Minibinder design against a Nostocales serralysin C-terminal domain protein

The binder covers a surface made mostly of loops, with a short strand and some helical residues, on a peptidase M10 serralysin C-terminal domain-containing protein from Nostocales. Aromatic side chains, leucines and prolines lie among polar groups there, and the 90-residue starting design meets them mainly with helices 1 and 3. All structures and outcomes here are computed, with nothing measured in the lab.

Target sequence: MTIIHGTSGNDKNDKKLIGTELADKIYGYEGNDELIGGSGNDYLVGGLGDDILTGGAGKDTFVLYYSGGGIDTLTDYTVGKDLISITSAPNRPSIDLLTLGTTKNFAPPDSYLNYNATTGALSYLTQPNHWQQIAQLPTGLDWNKVIDDINASSTPKVK

Starting design: HLSREEIIFLMKLTLDTLKFYFKKLKKVEEEDFKDNKEVKSYLDKMSSNLDEMKKAYIRYVKGDNKQLEVHKKYAKEFLNVLDEFEKKYL

Predicted structure:
């Protein structure tokens, strides 16, 4: 397992973050970054800004922020193969009620998420009838399968 | 500054989010910790905290503005019990 750290700048083009053929953890941090997992089961955290995430081969996890993380493009997310993890951005202003000062990641309930199969937009409900896009997925996906991949990443696991 | 409507939305979202996670914990209890009295005690405390959050939410909607702090108090208590449970069992 390789851990790859970007910078606070735009890590793309000649500076894009490229994983190995093994399982990698890739962190883009601030800026508009390009992350490529490669082969293996990779963990991709675009961070803040509008990031472009390509998982590659294997079962990859795309980490999104439901507030303040920009809009990440998941270029090759595949339902039933990959996972989506939605969490609070670190050090971001958050709504006091939702965060309650905790670092624990809680996936939002399904009724607070929406996927538009025509556009590929994955959105989060921030106020009544106010949807904020958090990611760009491939078009034409089955929402029930997208939801399954989100729920799988937040399921409690027994040691 | 949050409007009253925004506060009501966030109280509901917080409650629904913790309830959603708690349902997953109930499945873990049923599958992996059946008849474990200590695990049941942790989950009963968490369930009680959710009940109190729901009561505070309803009272806030009816005009009792102090219920926001009551709602937050029980949410924090839920999270403290959850943290202790997860460290010990998960």
């Amino acid at each position: 397992m390789t851990i790859i750290h970007g910078t606070s700048g735009n890590d793309k083009n000649d500076k894009k973050l490229i994983g190995t053929e093994l399982a990698d953890k890739i962190y883009g941090y601030e800026g508009n970054d390009e992350l490529i997992g490669g082969s293996g089961n990779d963990y991709l955290v675009g961070g803040l800004g509008d990031d472009i995430l390509t998982g590659g081969a294997g079962k990859d996890t795309f980490v999104l922020y439901y507030s303040g993380g920009g809009i990440d493009t998941l270029t090759d997310y595949t339902v039933g193969k990959d996972l989506i993890s939605i969490t609070s951005a670190p050090n971001r202003p958050s709504i006091d009620l939702l965060t309650l000062g905790t670092t624990k990641n809680f996936a939002p309930p399904d009724s607070y998420l929406n996927y538009n199969a025509t556009t590929g937009a994955l959105s989060y409900l921030t106020q009544p009838n106010h949807w904020q896009q958090i990611a760009q997925l491939p078009t034409g996906l089955d929402w029930n399968k997208v939801i399954d991949d989100i729920n799988a990443s937040s399921t409690p696991k027994v040691k | 500054h949050l409007s009253r409507e925004e506060i009501i939305f966030l109280m509901k979202l917080t409650l629904d989010t913790l309830k959603f996670y708690f349902k997953k914990l109930k499945k873990v209890e049923e599958e992996d910790f059946k008849d474990n009295k200590e695990v049941k005690s942790y989950l009963d405390k968490m369930s009680s905290n959710l009940d109190e959050m729901k009561k505070a939410y309803i009272r806030y909607v009816k005009g009792d503005n102090k219920q926001l702090e009551v709602h937050k108090k029980y949410a924090k208590e839920f999270l403290n019990v959850l943290d202790e449970f997860e460290k010990k069992y998960l």

Each candidate is made from, and compared with, the best design so far, called the reference.

1. K24F replaces a helix 1 lysine that hydrogen-bonds to target S154 and rests against P156. Versus the reference, this candidate is predicted to be a far weaker binder. It cannot be placed on the target with confidence, so the loss of the hydrogen bond is only a possible explanation.

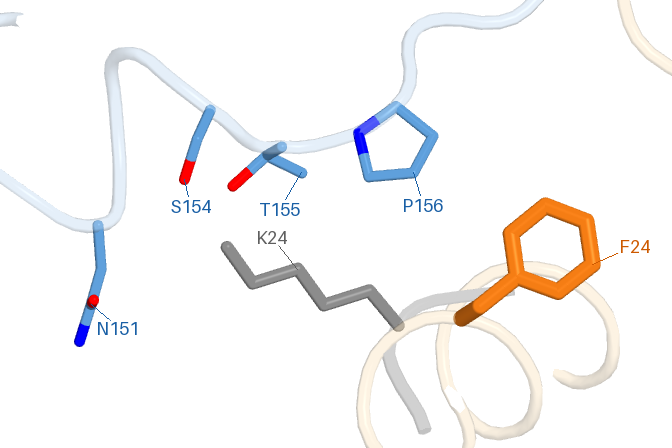
K24F laid onto the earlier design's pose, with the old side chain gray, the new one orange and target N151, S154, T155 and P156 blue. In every panel, a dashed line is a polar contact in that particular model; some don't hold up in repeat predictions, and the text doesn't count them.

2. L18T changes a helix 1 leucine that lies against target F106. The replacement is expected to weaken the complex. Threonine finds no stable contact, probably because it is too short and polar to cover the aromatic ring as leucine does.

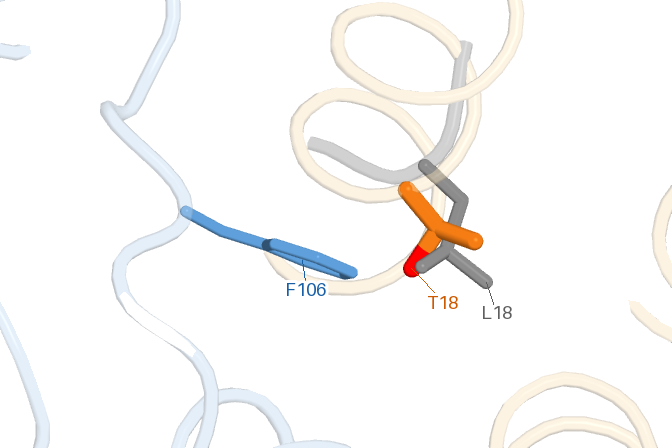
L18T beside target F106.

3. L13R+K24F changes two helix 1 residues: the leucine touching target Y112 and the lysine at target S154 and P156. Think of the pair as a predicted upgrade to binding, and it becomes the reference. Binder R13 forms a salt bridge with target D96, lies against Y112 and Y124, and hydrogen-bonds to Y124 and the L125 backbone. Binder F24 meets target N151 and P156. Only L13R separates this from candidate 1, which suggests that arginine anchors the helix well enough to accommodate the phenylalanine.

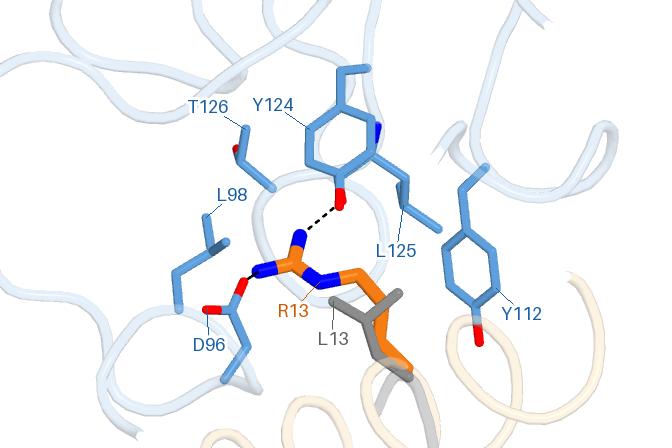
L13R among target D96, Y112, Y124 and L125.

4. L2F+F9M alters a loop leucine with no lasting target contact and a helix 1 phenylalanine nestled against target Y112 and L125 through P128. In silico, the pair should lower affinity. Binder F2 only grazes target P93, while binder M9 keeps most of the ring's neighbors but loses target T126. A poorer fit at position 9 is plausible, though this candidate cannot separate the two replacements.

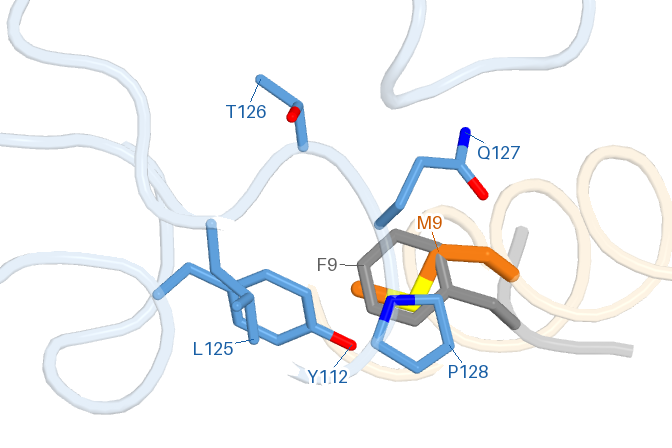
F9M against target Y112 and L125 through P128.

5. E6Q+K76Y changes a helix 1 glutamate that brushes target Q127 and P128 and a helix 3 lysine that just reaches target L100. The candidate shows about the same modelled binding and is not carried forward. Binder Q6 hydrogen-bonds to target Q127, and the tyrosine still only skims target L100. A hydrogen bond at the rim may gain little over one made to water.

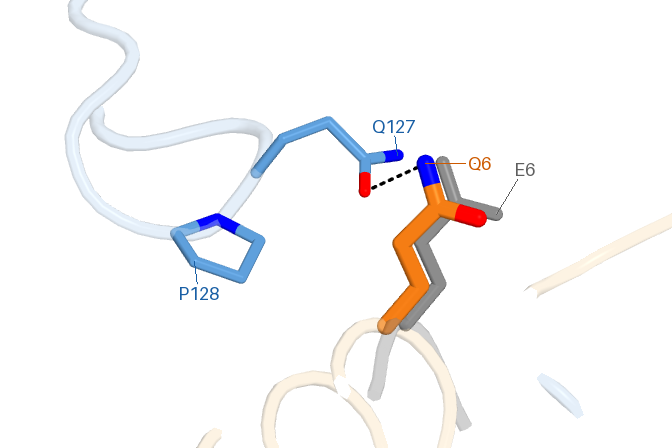
E6Q near target Q127 and P128.

6. Y21N replaces a helix 1 tyrosine that hydrogen-bonds to target K104 and leans on K104, F106 and P156. Per the model, Y21N probably boosts affinity, and it joins the reference. Asparagine stays against target F106 and hydrogen-bonds to the A107 backbone. Binder D83 gains a salt bridge with target K104, and binder F24 shifts from target P156 to S154. The short amide seems to suit this loop's exposed backbone better than a bulky ring does.

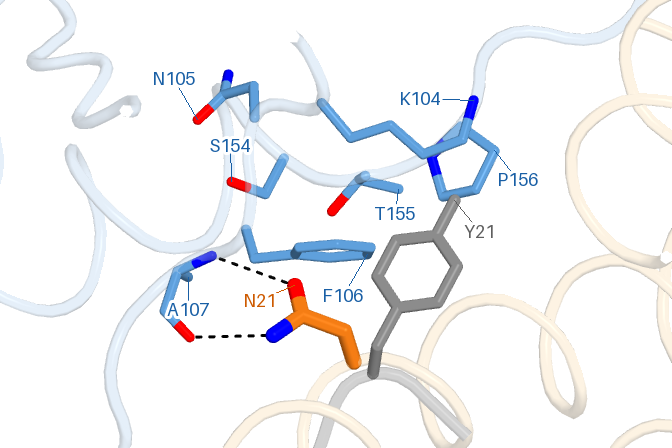
Y21N with target K104, F106, A107 and P156.

7. T14W+T17R enlarges two helix 1 threonines, the first lightly touching target L98 and T99, the second resting on target F106 and P109. Versus the reference, this is predicted to be a much weaker binder. The tryptophan contacts target L98, T99 and F106 and hydrogen-bonds to the L98 backbone, while the arginine hydrogen-bonds to target Y66. However, binder L10, F24 and L90 lose target I95, S154 and P156, respectively. The added bulk may disturb how the binder sits.

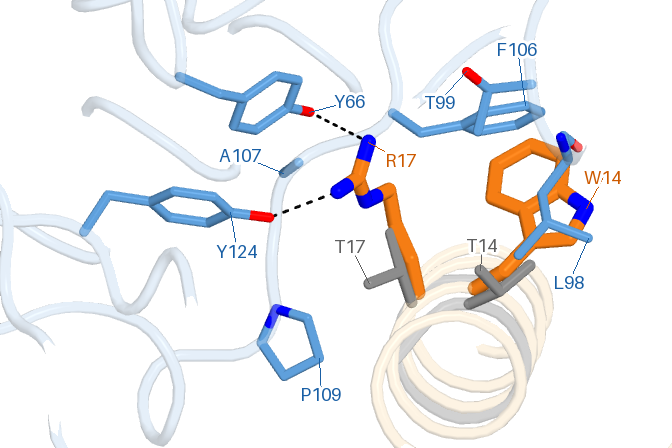
T14W+T17R with target Y66, L98, T99, F106 and P109.

8. F24R replaces the helix 1 ring lying on target N151 and S154. Note that F24R is expected to weaken the complex. Arginine hydrogen-bonds to target S154, T155 and the N151 backbone, while binder L90 loses target P156. The new bonds may not repay the cost of stripping water from a charged group.

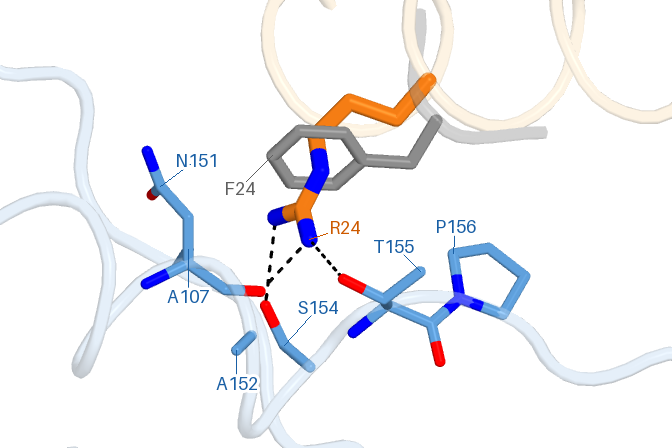
F24R beside target N151, S154, T155 and P156.

9. R13M removes the helix 1 arginine that lies against target Y112 and Y124 and hydrogen-bonds to Y124 and the L125 backbone. Think of R13M as a large downgrade to predicted binding. Methionine still touches both tyrosines but makes neither hydrogen bond, and binder F24 and L90 lose some contact too. Arginine's polar tip therefore appears to matter greatly, even though the salt bridge to target D96 is already absent in this reference.

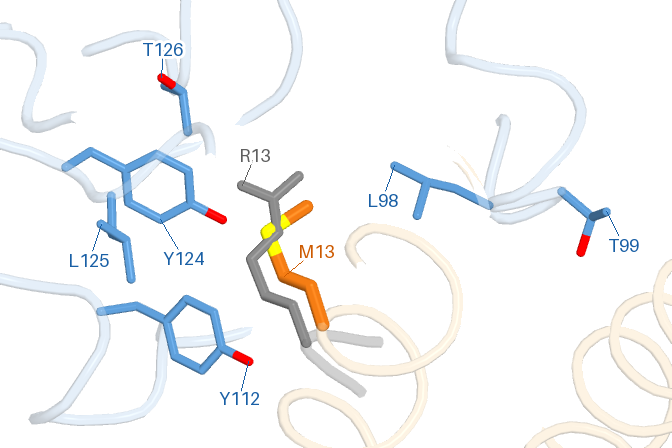
R13M among target Y112, Y124, L125 and T126.

10. F9M, now alone, replaces the helix 1 ring set against target Y112 and L125 through P128. In silico, it should reduce affinity for the target. Methionine again loses target T126, suggesting that a flexible chain covers this patch less well than a broad, rigid ring. F9M could thus account for candidate 4 without any effect from L2F.

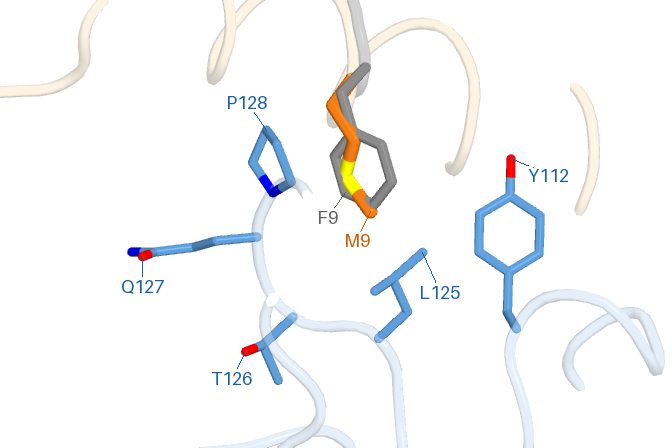
F9M with target Y112, L125, T126, Q127 and P128.

11. F9L+E86V changes the same phenylalanine and the helix 3 glutamate that forms a salt bridge with target K104. The candidate shows sharply reduced binding in the prediction. Leucine loses target Y112 and T126, and valine, with no charge to offer, hardly reaches target K104. Both losses may contribute, but their shares are unknown.

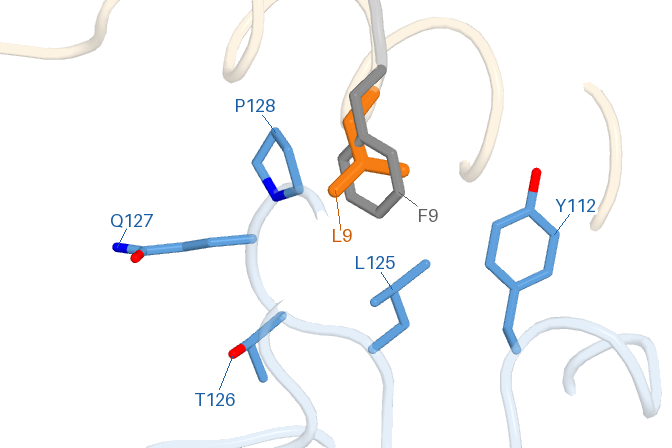
F9L beside target Y112 and L125 through P128.

12. F33L replaces a binder loop phenylalanine that touches target V158. Per the model, it probably leaves affinity about the same, and the reference keeps F33. Leucine also reaches target V158, so a smaller hydrophobic side chain seems sufficient here.

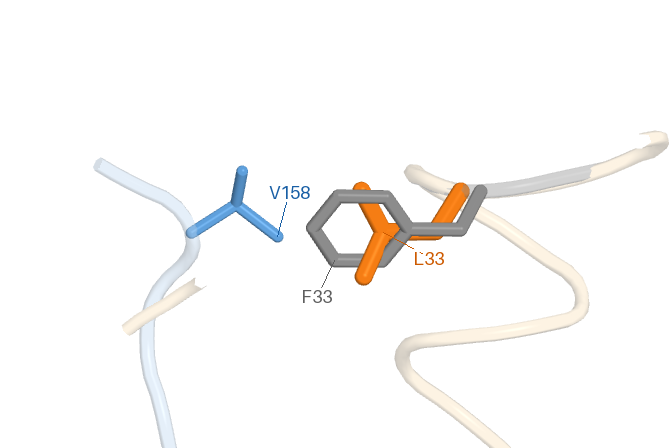
F33L next to target V158.

13. F24K+D32Y changes two helix 1 residues: the phenylalanine on target N151 and S154 and an aspartate against target V158. Versus the reference, this candidate is predicted to be the weaker binder. Lysine regains its original contacts with target S154 and P156 but does not cover N151, and tyrosine stays on target V158. As in candidate 8, binder L90 loses target P156. This fits a preference for phenylalanine at position 24 in this background, although D32Y may share responsibility.

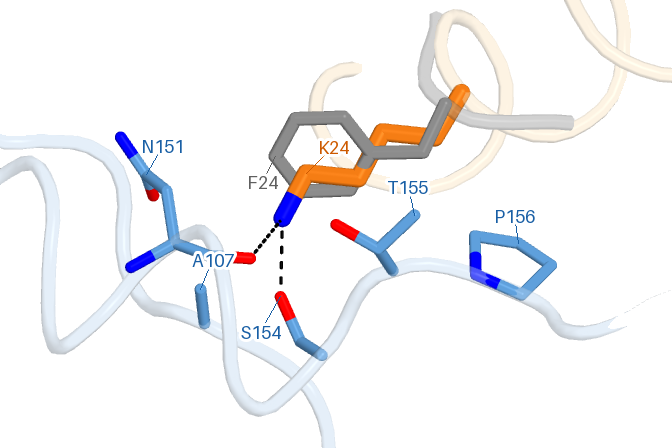
F24K near target N151, S154, T155 and P156.

14. D16E+F20H alters a helix 1 aspartate hydrogen-bonded to target Y112 and, one turn along, a phenylalanine touching target A107, P108, P109 and N151. The pair is expected to strengthen the complex, and both replacements are carried forward. Glutamate keeps the bond to target Y112. Histidine stays against target A107 and P109 and adds a hydrogen bond to N151. A polar ring may suit this mixed surface, and glutamate's extra reach may help, but neither replacement is tested alone.

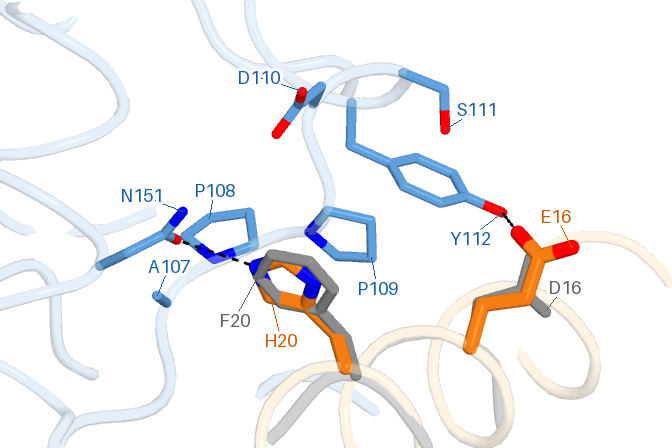
D16E+F20H with target A107, P108, P109, Y112 and N151.

15. E16P+L90V replaces the helix 1 glutamate bonded to target Y112 and the binder's terminal leucine, which rests on target P156 and V158. Think of the pair as a major downgrade to computed binding, which leaves the reference as it is. Proline loses the hydrogen bond and only brushes target P109 and Y112, while valine keeps target P156 but loses V158. Proline also lacks the backbone NH that a helix needs, making it a likely cause, though its effect is not isolated.

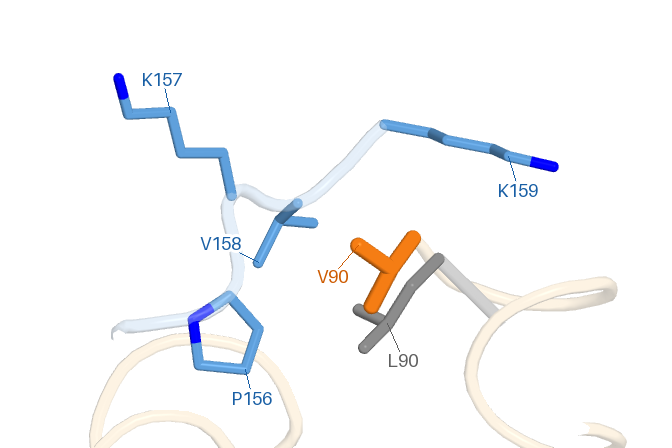
L90V beside target P156, K157, V158 and K159.

The best design overall is candidate 14, which carries L13R+D16E+F20H+Y21N+K24F. It is predicted to bind far better than the starting design, and its interface is modelled with confidence.

Final design: HLSREEIIFLMKRTLETLKHNFKFLKKVEEEDFKDNKEVKSYLDKMSSNLDEMKKAYIRYVKGDNKQLEVHKKYAKEFLNVLDEFEKKYL

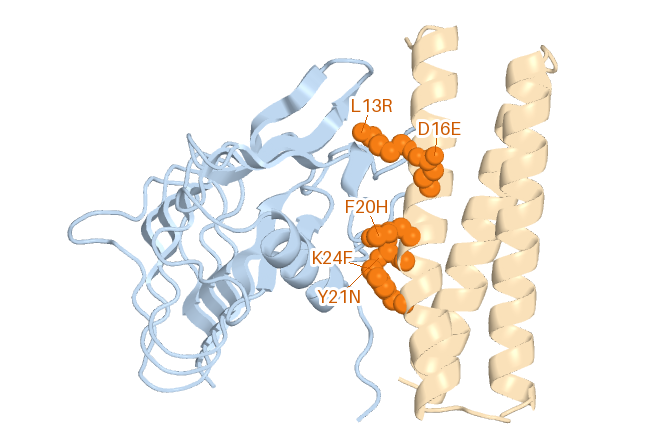
The whole final complex, with the target pale blue, the binder pale orange and the side chains that differ from the start as orange spheres.

The predictions favor a binder whose helix 1 combines hydrophobic cover with well-placed hydrogen bonds, including bonds to the target's backbone. They favor phenylalanine at position 9 against target Y112 and L125 through P128, arginine at 13 bonding to the target strand around Y124 and L125, leucine at 18 on target F106, and asparagine at 21 bonding to the backbone of target A107. Glutamate at 16 and histidine at 20 are favored as a pair, reaching target Y112 and N151. Phenylalanine at 24 fares well only in designs that also have binder R13. Helix 3 adds leucines on target F106 and an acidic residue opposite target K104, while binder position 33 accepts either phenylalanine or leucine.

The predictions disfavor methionine at binder position 9 or 13, threonine at 18 and arginine at 24. They also argue against the combinations T14W+T17R, F9L+E86V, F24K+D32Y and E16P+L90V. On this surface, extra bulk or extra hydrogen bonds appear to be a poor trade when they loosen the packing elsewhere along the interface.